Biochemist: The target is a quinol monooxygenase from Larsenimonas, with this sequence: MSITVIATIEAEEAHEKTVEKALRDVVSPSRDDAGCEMYVLSRDEDNSSLFVMLERWKDRSALKAHEQTPHYKTLMSTLKGKLVSVDIQVLDVLI

The binder is an antibody Fv, numbered sequentially along each chain, starting as: VH: QVQLQESGPGLVKPSETLSLTCTVSGGGGNVGKYNWGWIRQPPGKGLEWIGSIDKNGRTYYNPSLKSRVTISVDTSKNQFSLKMNSMTAADTAVYYCARVSKLMIFHNPSIPTQFFLYWGQGTLVTVSS VL: QSALTQPPSVSGAPGQRVAISCTGSSALIGPGKPVHWYQQLPRTAPKLLIYGGEFRRSGVPDRFSGSQSGTSASLVITGLQPEDEADYFCQSYDQSRSILVFGTGTKVTVL

Structure prediction before any mutation:
Amino acid sequence: MSITVIATIEAEEAHEKTVEKALRDVVSPSRDDAGCEMYVLSRDEDNSSLFVMLERWKDRSALKAHEQTPHYKTLMSTLKGKLVSVDIQVLDVLI
Amino acid sequence: QVQLQESGPGLVKPSETLSLTCTVSGGGGNVGKYNWGWIRQPPGKGLEWIGSIDKNGRTYYNPSLKSRVTISVDTSKNQFSLKMNSMTAADTAVYYCARVSKLMIFHNPSIPTQFFLYWGQGTLVTVSS
Amino acid sequence: QSALTQPPSVSGAPGQRVAISCTGSSALIGPGKPVHWYQQLPRTAPKLLIYGGEFRRSGVPDRFSGSQSGTSASLVITGLQPEDEADYFCQSYDQSRSILVFGTGTKVTVL
């Protein structure tokens, strides 16, 4: 079953630029991961430290494989200790 | 930078209802996009979480206070509010509003945590006849 | 709630190391249950120092550090300064009950 992921991420103020760069850098290789159907980075219109990654995956296996990639692990390592909010929703696609 | 400011009466009579408002402004201060909380501190004592409201409008209350507390949001004024019924002398405290952060430390299975990132200055509420 | 316990006070001379403990049940402190730390200077609102167990808020000197093991957390201040004289509170989140819990508080005195 296809899934949608919505990751809402707020950077610590001093790390806004570093976090943005890391999120931008993960997009292209993630779009190449098997089963990736969508991977889009957006910024909140009012809060420049607030980012949203909108993703779609063929199934949960594809998502789990993505989380094991070098580019995902690099993202997690770079983001460690630089975020003040992370909310991740994993949703079953109905239509 | 987000700014929070408490407002309301400094003196409340026993058995009456406390009504406090937190006005939110600045970047990262859209009341409808974030989570908000109320905390109090009796003079010379520790901090006590009163309750929170999330960006979806769901409320969470300290079980010891739940029966007499209501937290609400007014998006048109960019404010959130605390209402506490049946005030007693034990409720004399400085009342703080704050923005709540939710942080997931680890993915699958994630265990979220919460903490208070931005605080108002606090307002003293005295309950006295 | 007295679910997170801290010593009432600790003291040290300038330049010394002090440690503040925070202990609680496994519902409040443990793997995946990080403790957060706040500093409250006299007559001011608390401010966040450490979140997620070990991450310093921007602008917090690196002489402040947080760690935890088992059902205990610790805030350590090295190179103690006069401006560090304040009350310190730990705080955690009980996900199963959706409640936030503060520790009992510790007064740090600089001798």

Where does it sit?

Structural biologist: Heavy CDR3 pairs with the target strand around V84 to V86. Heavy CDR1 meets the target's acidic loop at D44 and D46, while light CDR2 reaches target E12, K80 and G81. These structures and all outcomes are predictions, with no measurements behind them.

Biochemist: With that as the template, what does light F55L/R57Y do?

Structural biologist: Predicted affinity falls sharply. Light Y57 touches target E12 but cannot replace arginine's salt bridge, and the smaller light L55 keeps target G81 while losing K80. Either change could be responsible.

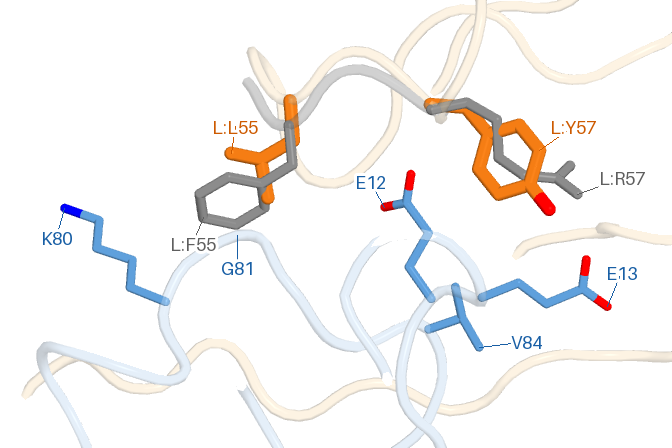
Light F55L/R57Y near target E12, K80 and G81, with old side chains gray, new ones orange and target residues blue. Only one of the repeated predictions is pictured each time, with dashes for its possible hydrogen bonds; the description keeps to bonds found in a majority of the models.

Biochemist: And heavy S101Y with light F55Q?

Structural biologist: That mutant ranks far lower. In the template, heavy S101 hydrogen-bonds to target V84's backbone and light F55 rests against target K80 and G81. The mutant cannot be placed reliably, so its contacts offer no explanation.

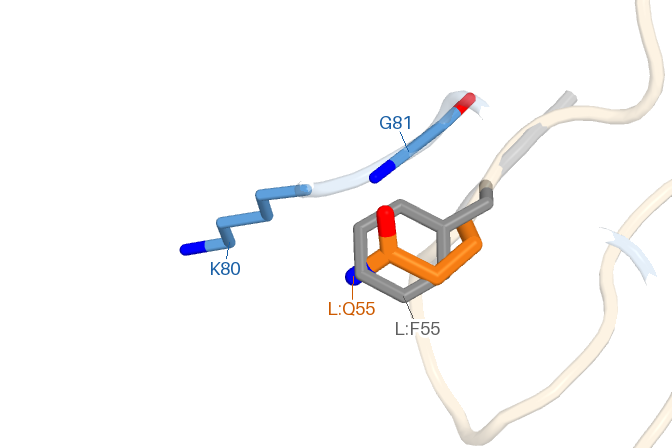
Light F55Q beside target K80 and G81.

Biochemist: What about heavy Y118F with light F55Y/R57A?

Structural biologist: It ranks far worse. Light Y55 preserves the old ring's contacts, but light A57 gives up the salt bridge to target E12, and heavy F118 lacks the hydroxyl that bonded to target E13. Leaving this acidic loop with fewer polar partners plausibly hurts.

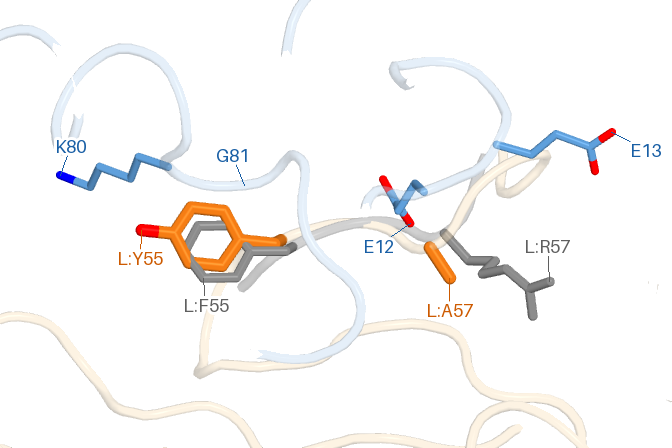
Light F55Y/R57A with target E12, E13, K80 and G81.

Biochemist: How does heavy M104Q/I105K, in CDR3, fare?

Structural biologist: Predicted affinity rises, and this becomes the template. Heavy Q104 keeps methionine's backbone pairing with target V86 and also reaches I88, hydrogen-bonding to its backbone. A polar side chain may suit this exposed strand. Neither residue at heavy 105 makes a lasting contact, though that change may contribute too.

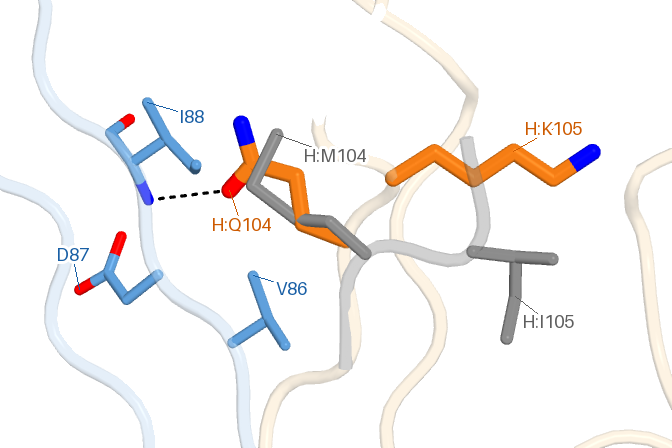
Heavy M104Q/I105K along target V86, D87 and I88.

Biochemist: What happens with heavy R99F/F106I and light Y51H?

Structural biologist: Predicted affinity falls steeply. In CDR3, heavy F106 fills a hydrophobic pocket of target I9, M76, L79, L83, V86 and I88; isoleucine reaches only M76, L83 and V86. Heavy F99 forfeits the salt bridge to target E10, and light H51, in the framework, loses tyrosine's snug fit against target L83 and V84. These losses cannot be weighed separately.

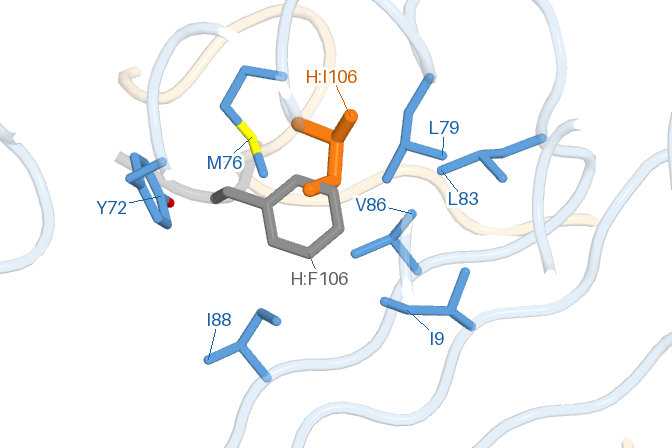
Heavy F106I among target I9, M76, L79, L83, V86 and I88.

Biochemist: And heavy Q104T/F115L with light F55L?

Structural biologist: It ranks lower. Heavy T104 stays paired with the strand but drops the hydrogen bond to target I88, while heavy L115 no longer reaches target V84. Light L55 retains its contacts here, which points tentatively to the heavy changes.

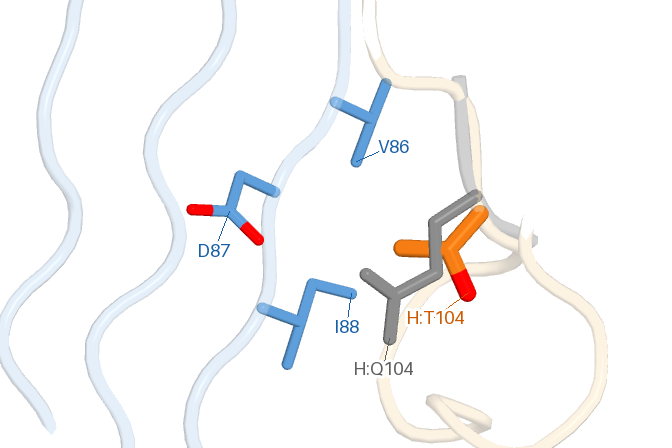
Heavy Q104T beside target V86, D87 and I88.

Biochemist: What comes of heavy S101A/L117G/Y118F?

Structural biologist: A large fall in predicted affinity. Alanine removes the hydroxyl bonded to target V84's backbone, and glycine removes the leucine resting against that same valine. Heavy Y118 only grazes target E13 in this template, so the loosened hold around V84 seems the likelier cause.

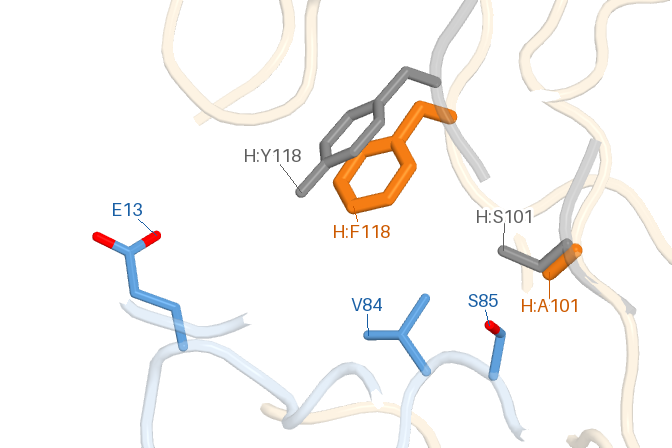
Heavy S101A/Y118F with target E13, V84 and S85.

Biochemist: How about heavy H107F with light Y51E?

Structural biologist: This mutant ranks worse. Heavy F107 gains contact with target M76, where histidine only brushed E67 and Y72. But light E51 loses the ring's packing against target L83 and V84, and heavy Q104 comes unpaired from target V86. A carboxylate probably suits that nonpolar patch poorly.

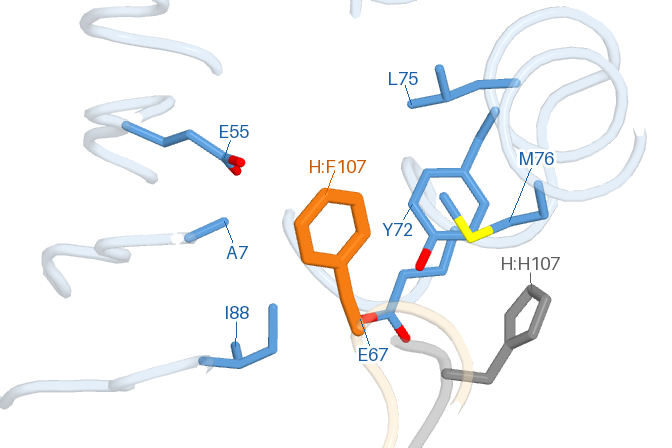
Heavy H107F near target E67, Y72 and M76.

Biochemist: And heavy Q114E with light Y51W?

Structural biologist: It ranks higher and becomes the template. Light W51 still covers target L83 and V84, extends to E12 and hydrogen-bonds to L83's backbone. The broader ring may offset light R57's lost salt bridge to target E12. Heavy 114 has no persistent contact before or after, so its share is unclear.

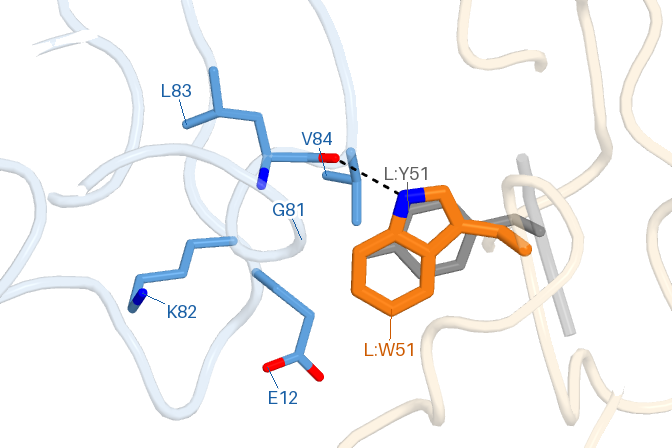
Light Y51W beside target E12, L83 and V84.

Biochemist: What does heavy K33L/K105I do?

Structural biologist: Predicted affinity falls. In CDR1, heavy L33 cannot form lysine's salt bridge to target D44. Heavy 105 loses only a glancing touch on target I88, but neighbouring heavy Q104 loses its hydrogen bonds to target V86 and I88. Both charge and strand pairing may matter.

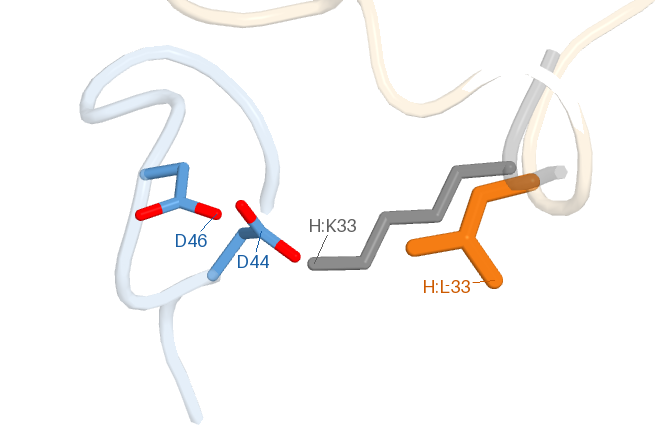
Heavy K33L near target D44 and D46.

Biochemist: What about heavy Y34W/F115K?

Structural biologist: It ranks much lower. Heavy W34 keeps target L50 but loses tyrosine's hydrogen bond to N47. Heavy K115 trades packing against target V84 for a bond to its backbone, while heavy S101 loses its own bond there and heavy L103 leaves the strand. A new salt bridge from heavy K102 to target D87 apparently cannot compensate.

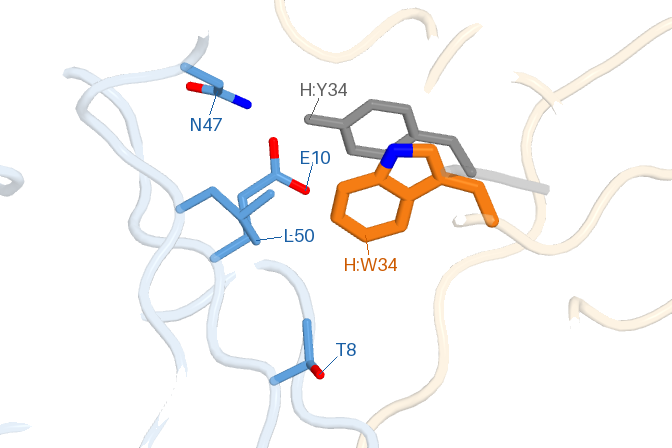
Heavy Y34W with target E10, N47 and L50.

Biochemist: And heavy Q104S/P112S with light W51Y?

Structural biologist: That ranks better, giving a new template. Heavy S104 gives up target I88 but stays paired with V86 and adds a side-chain bond to its backbone. Restored light Y51 bonds to the backbone of target G81 and L83, light R57 regains target E12, and heavy K102 bridges to target D87. Heavy 112 stays out of steady contact. No single change can take the credit.

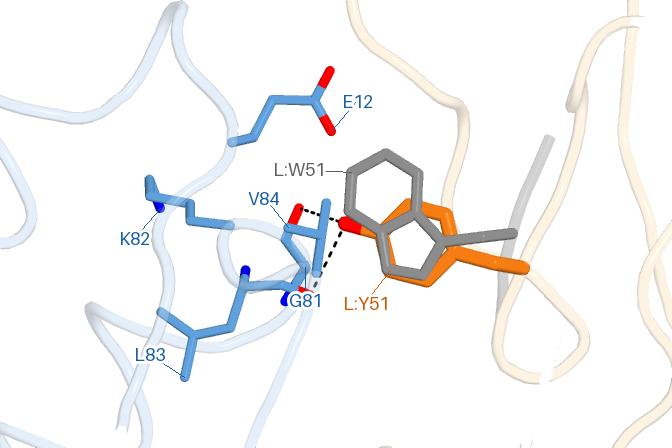
Light W51Y beside target E12, G81, L83 and V84.

Biochemist: How does heavy Y34W/S104H with light S58F fare?

Structural biologist: Its predicted affinity falls. Heavy H104 reaches target D87 and I88, but heavy K102's salt bridge to D87 disappears, as does heavy K33's to target D46. Heavy W34 and light F58 lack the hydroxyls that bonded to target N47 and E12, respectively. Added bulk seems a poor exchange for these polar contacts.

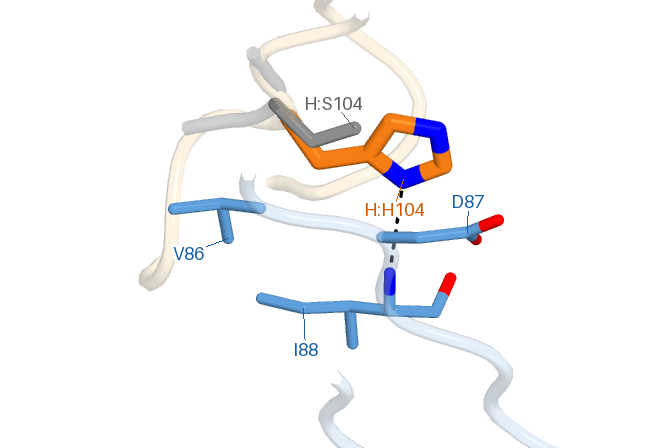
Heavy S104H along target V86, D87 and I88.

Biochemist: What happens with heavy G32A and light F55N?

Structural biologist: It ranks about level, so the template stays. Heavy 32 has no stable contact either way. Light N55 keeps target G81 but loses K80, and light S58's side-chain bond to target E12 goes, suggesting neither lost contact is essential.

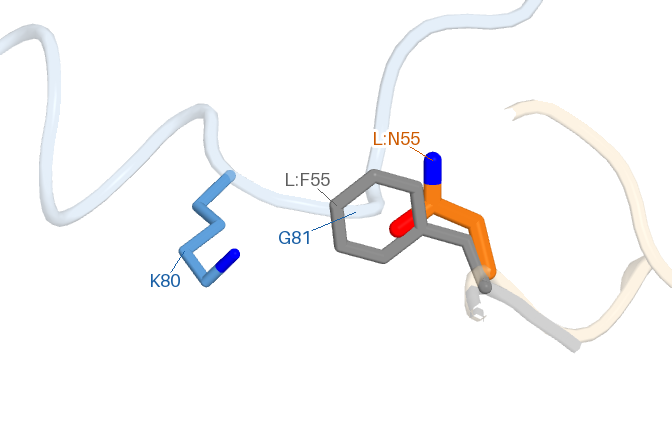
Light F55N beside target K80 and G81.

Biochemist: And heavy F106L with light S58G?

Structural biologist: The mutant ranks lower. Heavy L106 retains target M76 and V86 but misses I9, L83 and I88, probably underfilling the pocket. Light G58 also loses serine's hydrogen bonding to target E12, so the cost may be shared.

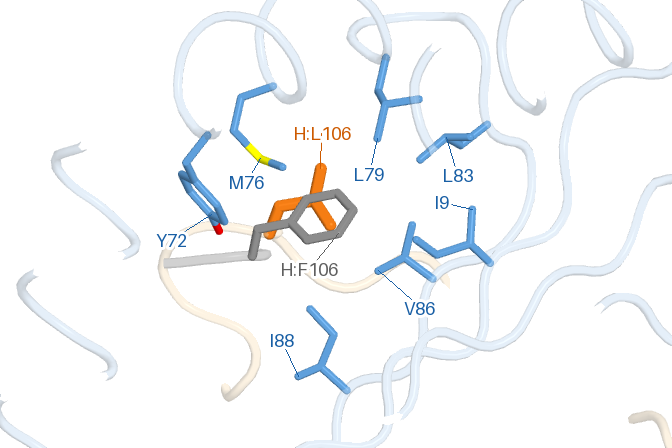
Heavy F106L among target I9, M76, L83, V86 and I88.

Biochemist: Which design is best overall?

Structural biologist: The one carrying heavy M104S/I105K/P112S/Q114E, with the light chain back at its starting sequence. It ranks far above the start, and its interface is confidently predicted: VH: QVQLQESGPGLVKPSETLSLTCTVSGGGGNVGKYNWGWIRQPPGKGLEWIGSIDKNGRTYYNPSLKSRVTISVDTSKNQFSLKMNSMTAADTAVYYCARVSKLSKFHNPSISTEFFLYWGQGTLVTVSS VL: QSALTQPPSVSGAPGQRVAISCTGSSALIGPGKPVHWYQQLPRTAPKLLIYGGEFRRSGVPDRFSGSQSGTSASLVITGLQPEDEADYFCQSYDQSRSILVFGTGTKVTVL

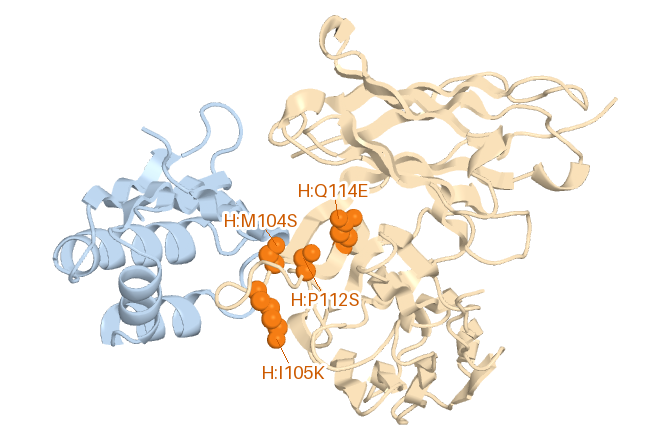
The whole final complex, with the target pale blue, the binder pale orange and side chains differing from the start as orange spheres.

Biochemist: So what does this target want from a binder?

Structural biologist: The predictions favor a heavy CDR3 paired backbone to backbone with target V86, with serine at heavy 104, or glutamine in earlier templates, bonding to the strand. They favor phenylalanine at heavy 106 in the hydrophobic pocket, and heavy S101's hydroxyl with nonpolar heavy F115 and L117 around target V84. Light 51 does best as a large aromatic that donates a hydrogen bond, tyrosine or tryptophan.

Around that core, they favor positive charges facing target acids: heavy K33 at D44 and D46, heavy R99 at E10, heavy K102 at D87 and light R57 at E12. Heavy Y34 and light S58 add hydroxyls, while light 55 looks more tolerant. Avoid shrinking the hydrophobic anchors, putting charge against target V84 or trading polar partners for bulk. Since every mutant combines changes, each preference remains an inference.